Biochemist: This site mixes chemistries at close quarters. A helix offers a proline and an alanine, but glutamates and lysines flank them. Beside it lie two exposed aromatic rings, and a polar, threonine-bearing loop runs along the edge. A binder has to cover the greasy parts without stranding the charges. The target is the ribosomal subunit interface protein from Candidatus Falkowbacteria, possibly a single domain of it.
Target sequence: MNIQIKSENLTLTPEIKAYAKEKVNALEKYLSDTQVIDCKVKLALVTNHHQKGDICECKLVLSLPKETLVVMKAEKDIFKAIDKVKDHMARSIEKYKEMR
Starting antibody, VH (HC) and then VL (LC): VH: EVQLVESGGGLVQPGGSLRLSCAASGYTFTSDIMNWVRQAPGKGLEWVGWIDAGNGIPTYAADFKRRFTFSLDTSKSTAYLQMNSLRAEDTAVYYCAKAPDIDDDGDSGQEVWGQGTLVTVSS VL: DIQLTQSPSSLSASVGDRVTITCSASQDIYKAFNWYQQKPGKAPKVLIYFAYSLISGVPSRFSGSGSGTDFTLTISSLQPEDFATYYCQQNLINSSTFGQGTKVEIK

Co-folded model of the target and the binder:
């Protein structure tokens, strides 16, 4: 799967990039007969409001035939944000396949 | 062939300044992160920080943020480490290291270290 | 501020021995974790990337395991060329830390 990864206020280290690719590629088992038109990941560190500390966001946009699936999760930890996005996107893909 | 060559080390007095260079060749300089790591004689590795060569944004380890500055000259494929207010405990071999590019399976996608340059801070 | 603690600080072993080095993080770092080898007078080199991924050209006797806070480097059958100091490294978010090192001496 071709995955485009961008970051904002967060250095996209090889470790973060590799983890994001690993988790997003794990979605391929749900997409075995489905064309993926586009796959975009945005990883961001959101600046503190009210001094509560920084929040990590992961947004996955998966463009499929006739539908675009979007999942965004915010966590204290970018790796956990990626995990939650993958799990929720897996459910979204299953629902997409059920509605055909 | 990917190569990193550090230079600019030498003897400097406490309170002095020194600029180290890391000349890169054999890969696309602006596609990778450049690390700076130091090692005091007989001691372990210490991360100084990194700079994203694609956007020029540096990240420093807390102990160095006030005295050390990273910069780039992309036309020369060179990263710089400016060290100010040097102390005896800054005596170390300073390495630059290119981060791996996981999108490149060739030799240019691998992590590479320079040979290091020695900085000695002594009266 | 993430601390990495390696154990042991040094060890001596014979050729053919199984060697295990551990590294503990002060907080969950998932798999943002690497192992390095450094031989005397040389720059370090990465052996294992992302907790368990062996770098191309590194002998298969090296393996990594762990996630979260506890990580292990194993050398299944120690060879004379494995005399070196080993460092763990974390790269969680906008920071990096090395462990203090483990010196492996061949008897």
């Amino acid at each position: 799967m071709n995955i485009q990864i961008k970051s904002e206020n967060l250095t996209l280290t090889p470790e973060i990039k590799a983890y994001a690719k690993e988790k997003v590629n794990a979605l391929e088992k749900y997409l075995s007969d489905t064309q993926v038109i586009d796959c975009k990941v945005k990883l961001a560190l959101v600046t503190n409001h009210h001094q509560k500390g920084d929040i990590c966001e992961c947004k996955l946009v998966l463009s499929l035939p006739k539908e675009t699936l979007v999942v965004m999760k915010a966590e204290k930890d970018i790796f956990k944000a990626i995990d939650k996005v993958k799990d929720h996107m897996a459910r979204s893909i299953e629902k997409y396949k059920e509605m055909r | 062939e990917v190569q990193l060559v550090e230079s600019g080390g030498g003897l400097v007095q406490p309170g002095g300044s020194l600029r180290l260079s890391c000349a890169a060749s054999g890969y696309t300089f602006t596609s990778d992160i450049m690390n700076w790591v130091r090692q005091a004689p007989g001691k372990g590795l210490e991360w100084v920080g990194w700079i994203d060569a694609g956007n020029g944004i540096p990240t420093y380890a807390a102990d160095f943020k006030r005295r050390f500055t990273f910069s780039l000259d992309t036309s020369k494929s060179t990263a710089y480490l400016q060290m100010n207010s040097l102390r005896a405990e800054d005596t170390a071999v300073y390495y630059c290291a290119k981060a791996p590019d996981i999108d490149d399976d060739g030799d240019s996608g691998q992590e590479v270290w320079g040979q290091g340059t020695l900085v000695t801070v002594s009266s | 501020d993430i601390q990495l603690t390696q154990s042991p600080s040094s060890l001596s072993a014979s050729v053919g021995d199984r060697v295990t080095i551990t590294c503990s993080a002060s907080q969950d770092i998932y798999k943002a974790f690497n192992w390095y080898q450094q031989k005397p007078g040389k720059a370090p080199k990465v052996l294992i990337y992302f907790a368990y991924s062996l770098i191309s050209g590194v002998p298969s006797r090296f393996s990594g395991s762990g996630s979260g806070t506890d990580f292990t480097l194993t050398i299944s059958s120690l060879q004379p060329e494995d005399f070196a100091t080993y460092y763990c490294q974390q790269n969680l978010i906008n920071s990096s830390t090395f462990g203090q090192g483990t010196k492996v001496e061949i008897k």

Structural biologist: Residue numbers simply count along each chain. Every structure here is a model, and every verdict on binding comes from computed interface scores, not from an experiment.

In the starting model, HC W50 and I33 sit on the target's loop at T11, and W50 also reaches T13. The CDR-H3 loop covers the helix: HC A99 touches P14, I102 lies against K17 and A18, and D103 forms a salt bridge with K21. On the light chain, Y30, A32, F50 and L92 gather around the target's F79. LC N34, Y49 and N91 hydrogen-bond to E15, while I93 and N94 cover L10 and its neighbours.

Biochemist: Take CDR-H3 first. Statement: HC A99G would impair predicted recognition of the target. True?

Structural biologist: Not true; recognition is predicted to stay about steady, and the template is unchanged. A99 rests its small methyl group on target P14, and G99 has no side chain to do the same. That contact was probably too small to matter much.

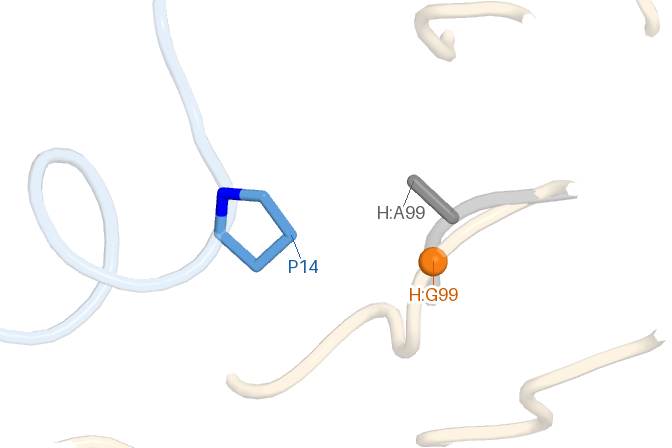
HC A99G beside target P14, with the old side chain in gray, the new one in orange and the target in blue. These views use one predicted model apiece and draw its polar contacts as dashes; the text counts only contacts that most of the models share.

Biochemist: Now CDR-L3. Compare the LC L92R variant with the template: which is predicted to bind more tightly?

Structural biologist: Neither; they look equivalent in the predictions, so L92 stays. The leucine packs against target F79. The arginine gives that up, but hydrogen-bonds to the backbone of K76 and forms a salt bridge with D77. LC Y30 also gains a hydrogen bond to D83, while I93 loses its packing on I78. The new polar contacts may roughly repay the lost greasy one.

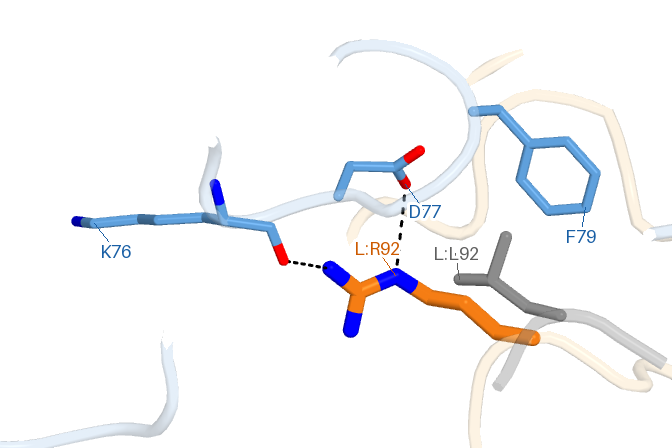
LC L92R with target residues K76, D77 and F79.

Biochemist: HC D103 is the acid facing K21. Does D103Y do anything to predicted binding at all?

Structural biologist: Yes, it is predicted to weaken it, so D103 stays in the template. The aspartate's salt bridge with target K21 is gone, and the model gives no reliable placement for the tyrosine variant, so no new contacts can be read. One possible reason is size: a bulky ring has to fit where a short side chain sat.

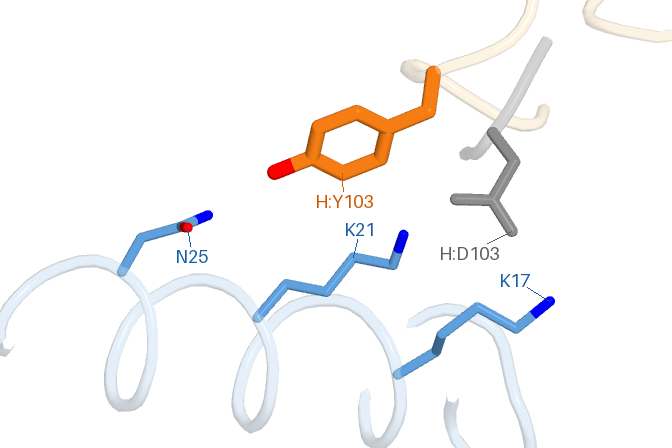
HC D103Y, with the variant laid onto the earlier design's pose, near target K17, K21 and N25.

Biochemist: In CDR-L1, rate LC A32L on predicted binding: helps, hurts, or neutral?

Structural biologist: Neutral, by the predictions; the template keeps A32. The alanine touches only F79. The leucine keeps that contact and adds E15 and I16, and nearby LC K31 picks up a salt bridge with E22. Against that, LC N94 loses its hydrogen bonds to T11's side chain and to the backbone of N9. The gains and losses plausibly offset each other.

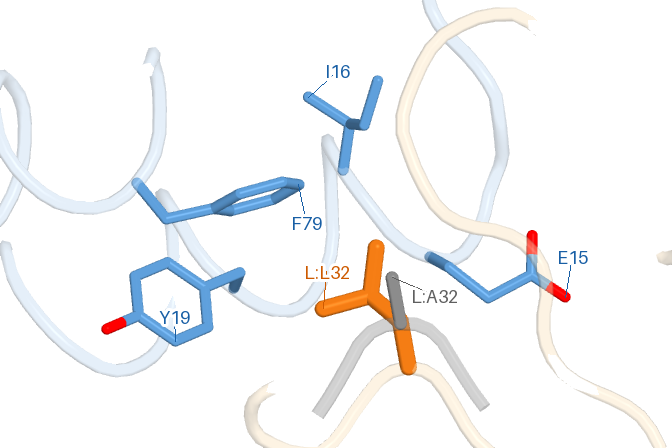
LC A32L with target residues E15, I16, Y19 and F79.

Biochemist: The next step makes two mutations together, HC W50H in CDR-H2 and LC Y30E in CDR-L1. Is this double variant predicted to be less sticky toward the target?

Structural biologist: Yes, far less sticky in the predictions, and the template stands. W50 both packs on and hydrogen-bonds to T11, and it packs on T13 as well; Y30 packs on F79. Neither replacement is placed with confidence. Two large aromatic side chains give way to smaller, more polar ones, which probably costs nonpolar contact. The step can't say which mutation does the damage.

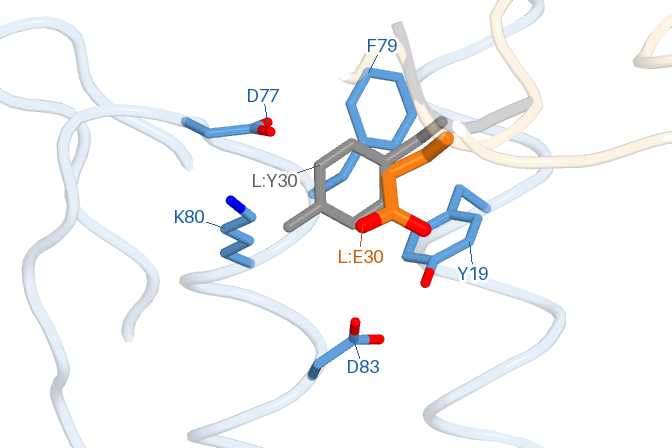
LC Y30E, from the double variant, with target residues Y19, D77, F79, K80 and D83.

Biochemist: Back to LC position 32, still alanine in the template. Claim: A32N is predicted to be a better binder than the template. Agree or disagree?

Structural biologist: Disagree; it is predicted to bind far worse, and A32 stays. The contact at stake is A32's packing on target F79, and the variant yields no trustworthy pose. Leucine is tolerated here, so added size alone is an unlikely culprit. Asparagine's polarity beside a phenylalanine is the likelier problem.

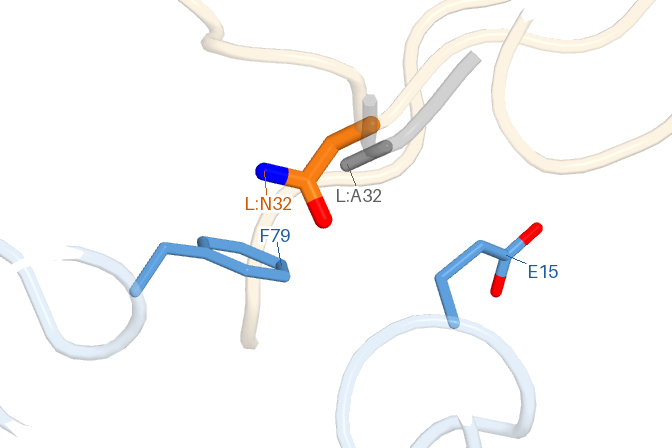
LC A32N, with the variant laid onto the earlier design's pose, near target E15 and F79.

Biochemist: HC D103 again, this time to a small residue. Statement: D103S would improve predicted recognition. True?

Structural biologist: Not true; recognition is predicted to hold about level, and D103 is kept. Serine has no charge, so the salt bridge with target K21 disappears and only a glancing touch remains. Losing that bridge seems affordable here. That fits the idea that tyrosine's trouble at 103 is its bulk more than its missing charge.

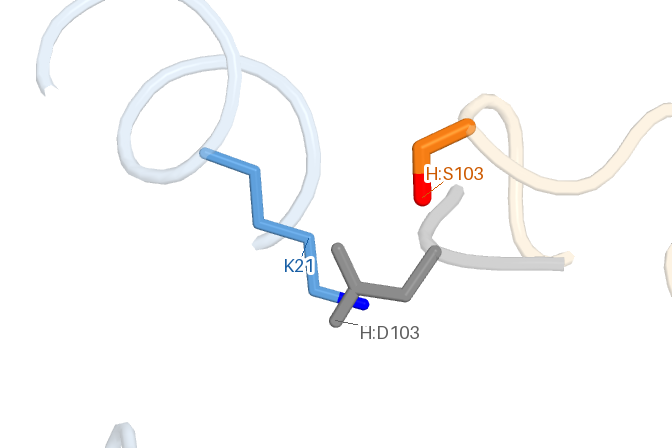
HC D103S near target K21, with the old binder laid onto the new pose.

Biochemist: On to CDR-L2. Compare LC F50M with the template: which is predicted to bind more tightly?

Structural biologist: Neither; the predictions put them about equal, and F50 remains. Phenylalanine packs on target E15, Y19 and F79, and methionine packs on the same three. Both side chains are large and nonpolar, which may be what this spot asks for, ring or no ring.

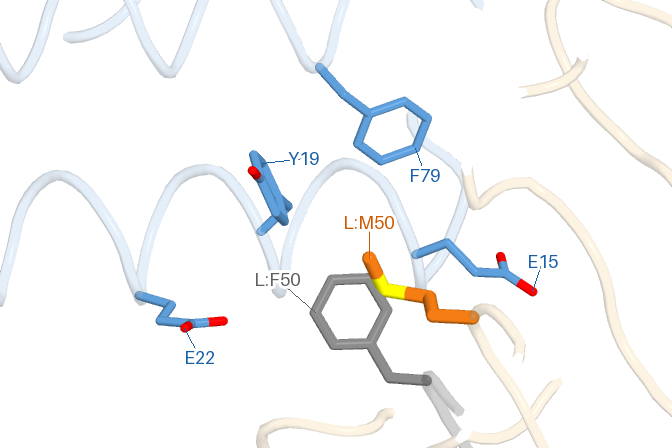
LC F50M with target residues E15, Y19, E22 and F79.

Biochemist: HC I102 lies over the helix from CDR-H3. Does I102Q do anything to predicted binding?

Structural biologist: Yes, it is predicted to weaken it severely, so I102 stays. The isoleucine packs on K17 and A18 of the target. With glutamine the model finds no dependable arrangement. A polar amide is probably a poor stand-in for a greasy side chain against A18 and the carbon chain of K17.

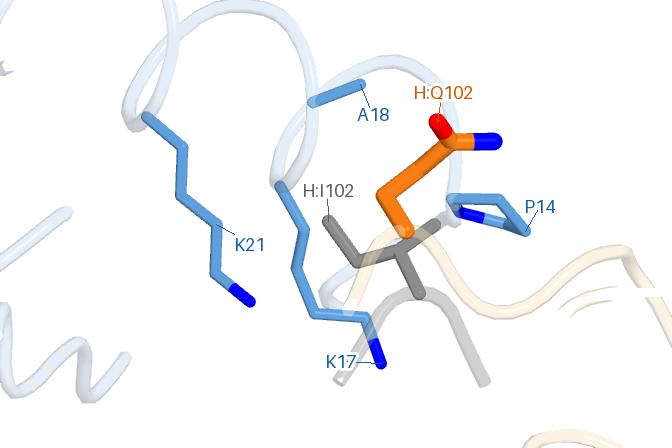
HC I102Q with target residues P14, K17, A18 and K21.

Biochemist: LC L92 once more. Rate L92N on predicted binding: helps, hurts, or neutral?

Structural biologist: Neutral, as predicted; L92 stays for now. The asparagine leaves F79 and only grazes target D77. Around it, HC D103 gains packing on A18, LC Y30 a hydrogen bond to D83 and LC K31 packing on Y19, while LC F50 loses Y19. As with arginine, the leucine's grip on F79 looks replaceable.

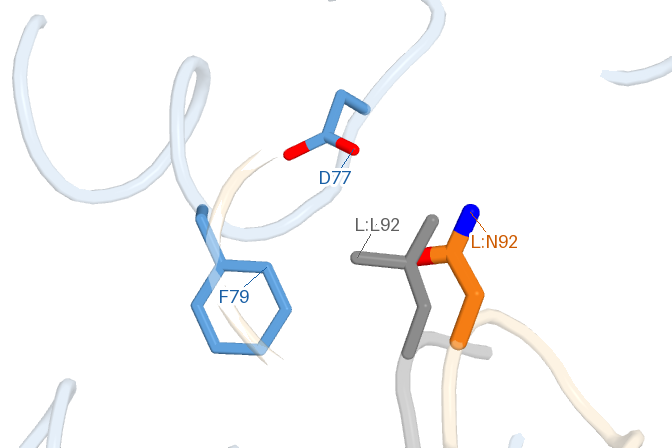
LC L92N with target residues D77 and F79.

Biochemist: Another paired step, in CDR-H3: HC A99F together with HC P100L. Is the variant predicted to become less sticky toward the target?

Structural biologist: Yes, much less sticky by prediction, and the template is unchanged. A99 packs on target P14, and P100 just brushes it. Neither new side chain is placed reliably. Two bulkier residues side by side may crowd the loop against the helix, but the pair can't be split into separate effects.

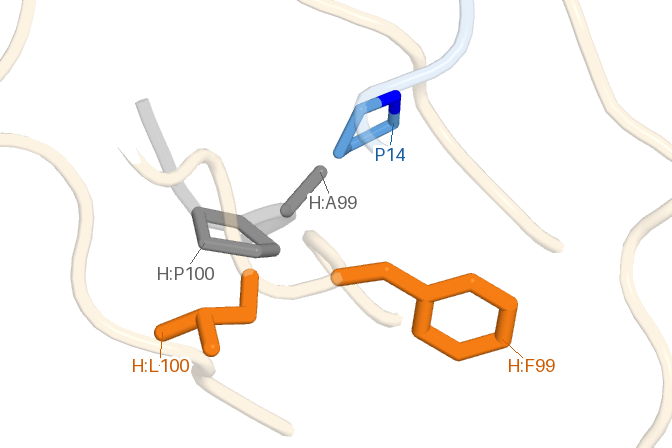
HC A99F and P100L with target residue P14.

Biochemist: Now HC position 100 alone. Claim: P100K is predicted to be a better binder than the template. Agree or disagree?

Structural biologist: Agree; it is predicted to bind far better, and K100 joins the template. The proline barely met target P14, whereas the lysine packs on it. LC K31 gains a salt bridge with E22, LC A32 now packs on E15, and LC F50 trades Y19 for P14. Lysine's positive charge may also suit a surface with E15 close by, though the model shows no direct salt bridge between them.

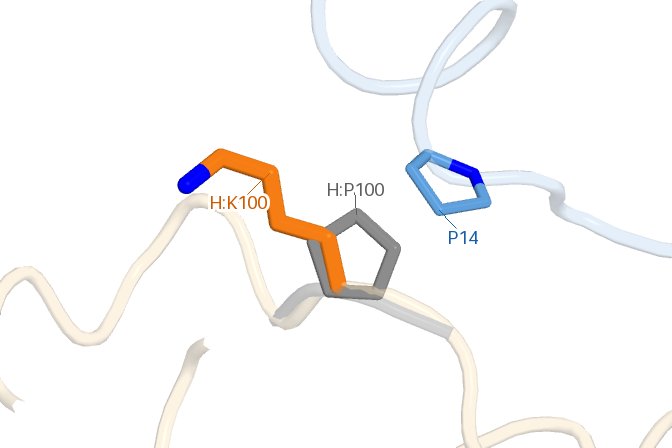
HC P100K with target residue P14.

Biochemist: With lysine now at HC 100, consider K100Y. Statement: it would impair predicted recognition. True?

Structural biologist: True, recognition is predicted to be impaired, and by a wide margin; K100 stays. The local contacts don't explain this well. The tyrosine still packs on target P14, and adds packing and a hydrogen bond to E15. Elsewhere, though, HC D103 loses a salt bridge with K17, HC I102 its packing on K17, and HC I33 its packing on T13. Touching P14 is evidently not enough, and the lost positive charge may be part of the reason.

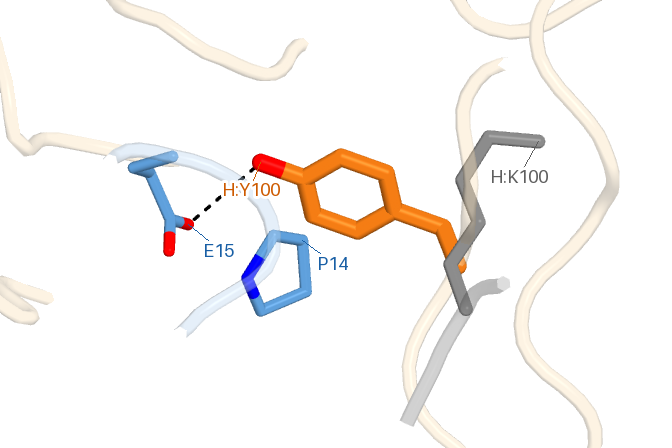
HC K100Y with target residues P14 and E15.

Biochemist: HC I102 in the new template packs on P14, K17 and A18. Compare I102W with that template: which is predicted to bind more tightly?

Structural biologist: The template does, by prediction, so I102 stays. Tryptophan still packs on target P14 and A18, and hydrogen-bonds to the backbone of P14, but it drops K17. The salt bridges from HC D103 to K17 and from LC K31 to E22 go too. The larger ring system probably doesn't fit without disturbing its neighbours.

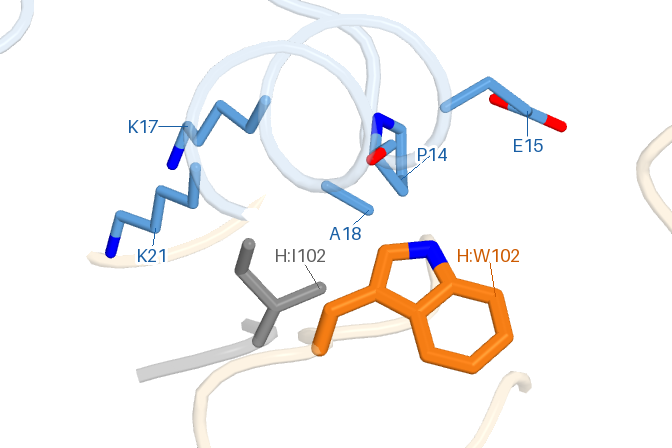
HC I102W with target residues P14, E15, K17, A18 and K21.

Biochemist: LC K31, in CDR-L1, pairs with E22 in this template. Does K31N do anything to predicted binding?

Structural biologist: Not really; it is predicted to be about neutral, and K31 is retained. Asparagine has no charge to offer target E22, and makes only light contact with E22, Y19 and F79. LC Y30 meanwhile gains packing on K80. The salt bridge seems to add little, perhaps because water can satisfy both charges when they separate.

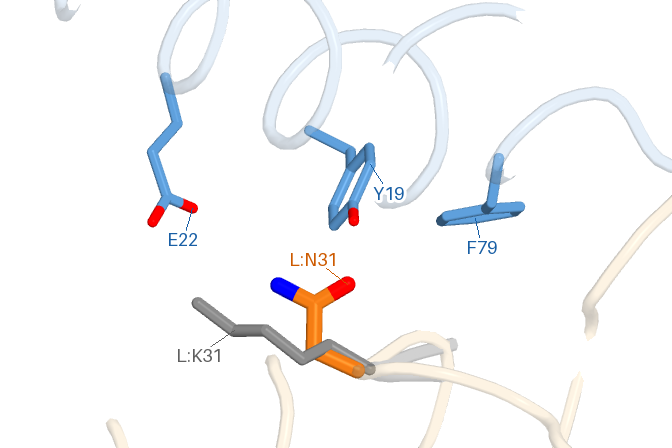
LC K31N with target residues Y19, E22 and F79.

Biochemist: LC Y49 is a framework residue just ahead of CDR-L2. Rate Y49F on predicted binding: helps, hurts, or neutral?

Structural biologist: Helps, according to the predictions, and F49 enters the template. The tyrosine only skims target E15 in this template, while the phenylalanine packs on P14, E15 and A18. LC Y30 and F50 both gain packing on Y19, though F50 gives up P14 and LC N94 loses its hydrogen bond to the backbone of N9. Removing a polar hydroxyl probably suits a spot beside proline and alanine.

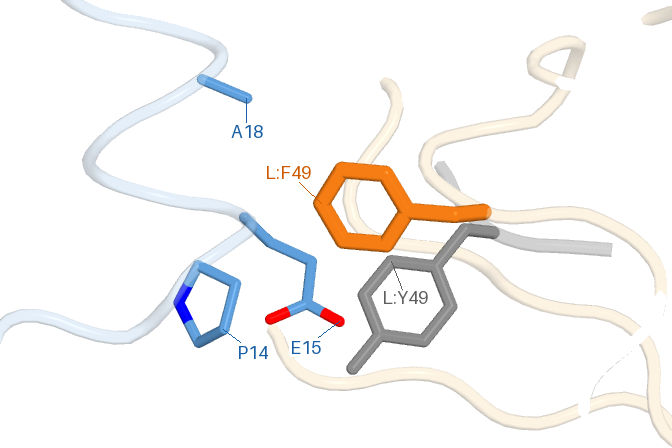
LC Y49F with target residues P14, E15 and A18.

Biochemist: One more pair: HC D101N in CDR-H3 with LC L92G in CDR-L3. Is this variant predicted to become less sticky toward the target?

Structural biologist: No, it is predicted to become stickier, and both mutations are carried forward. D101 barely touched target K17, and N101 has no lasting contact. G92 gives up the packing on F79 and just brushes I16. Nearby, LC I93 gains packing on L45 and LC N94 regains its hydrogen bond to the backbone of N9, while LC Y30 loses one to D77. The direct contacts don't account for the gain, and the two mutations can't be credited separately.

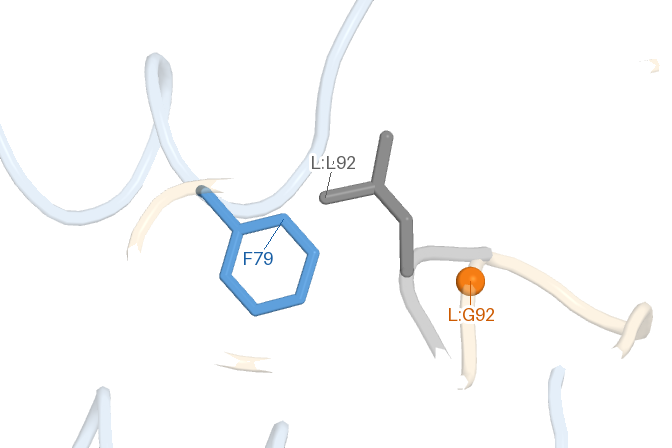
LC L92G with target residue F79.

Biochemist: So that last template is the overall best, carrying HC P100K and D101N with LC Y49F and L92G.
Final antibody, VH and then VL: VH: EVQLVESGGGLVQPGGSLRLSCAASGYTFTSDIMNWVRQAPGKGLEWVGWIDAGNGIPTYAADFKRRFTFSLDTSKSTAYLQMNSLRAEDTAVYYCAKAKNIDDDGDSGQEVWGQGTLVTVSS VL: DIQLTQSPSSLSASVGDRVTITCSASQDIYKAFNWYQQKPGKAPKVLIFFAYSLISGVPSRFSGSGSGTDFTLTISSLQPEDFATYYCQQNGINSSTFGQGTKVEIK

Structural biologist: Yes, and it is predicted to bind far better than the start, with a confidently modelled interface. Whether it really binds is unknown.

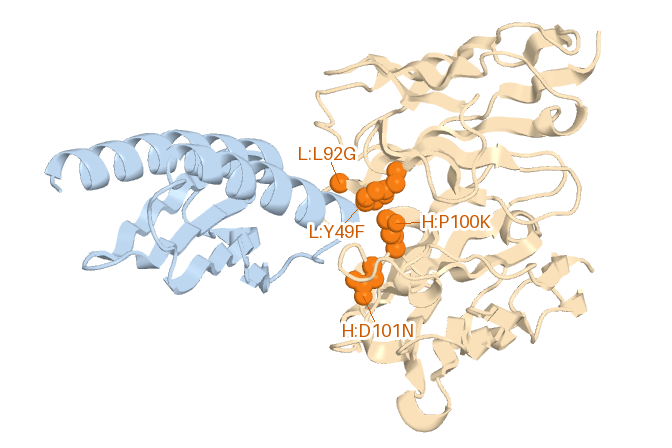
The whole final complex, with the target in pale blue, the binder in pale orange and the side chains that differ from the start as orange spheres.

Biochemist: What does this target want from a binder, then?

Structural biologist: Over the helix at P14, K17 and A18, the predictions favor a lysine at HC 100 and a mid-sized greasy residue at HC 102, where both glutamine and tryptophan lose out. HC 99 can be as small as glycine; phenylalanine there was tried only alongside P100L, so its own effect is open. At HC 103, aspartate can pair with K17 and K21. Serine is tolerated, at least in the starting design, but tyrosine is disfavored.

Biochemist: And on the light chain?

Structural biologist: Around E15, Y19 and F79, the predictions favor nonpolar side chains: phenylalanine at LC 49, phenylalanine or methionine at LC 50, and alanine or leucine at LC 32, where asparagine does badly. LC 31 and 92 look forgiving, so neither the E22 salt bridge nor leucine's packing on F79 seems essential.

Some contacts are modelled but not tested alone. HC W50 and I33 cover T11 and T13, LC Y30 packs by F79, LC N34 and N91 hydrogen-bond to E15, LC I93 fills the pocket around L10, L45 and I78, and LC N94 holds the loop's backbone. Keeping them is the cautious choice, especially as changing W50 and Y30 together is predicted to be so costly. Above all, the predictions advise against putting uncharged polar groups where the target is greasy, and against forcing bulky rings into CDR-H3 where it crosses the helix.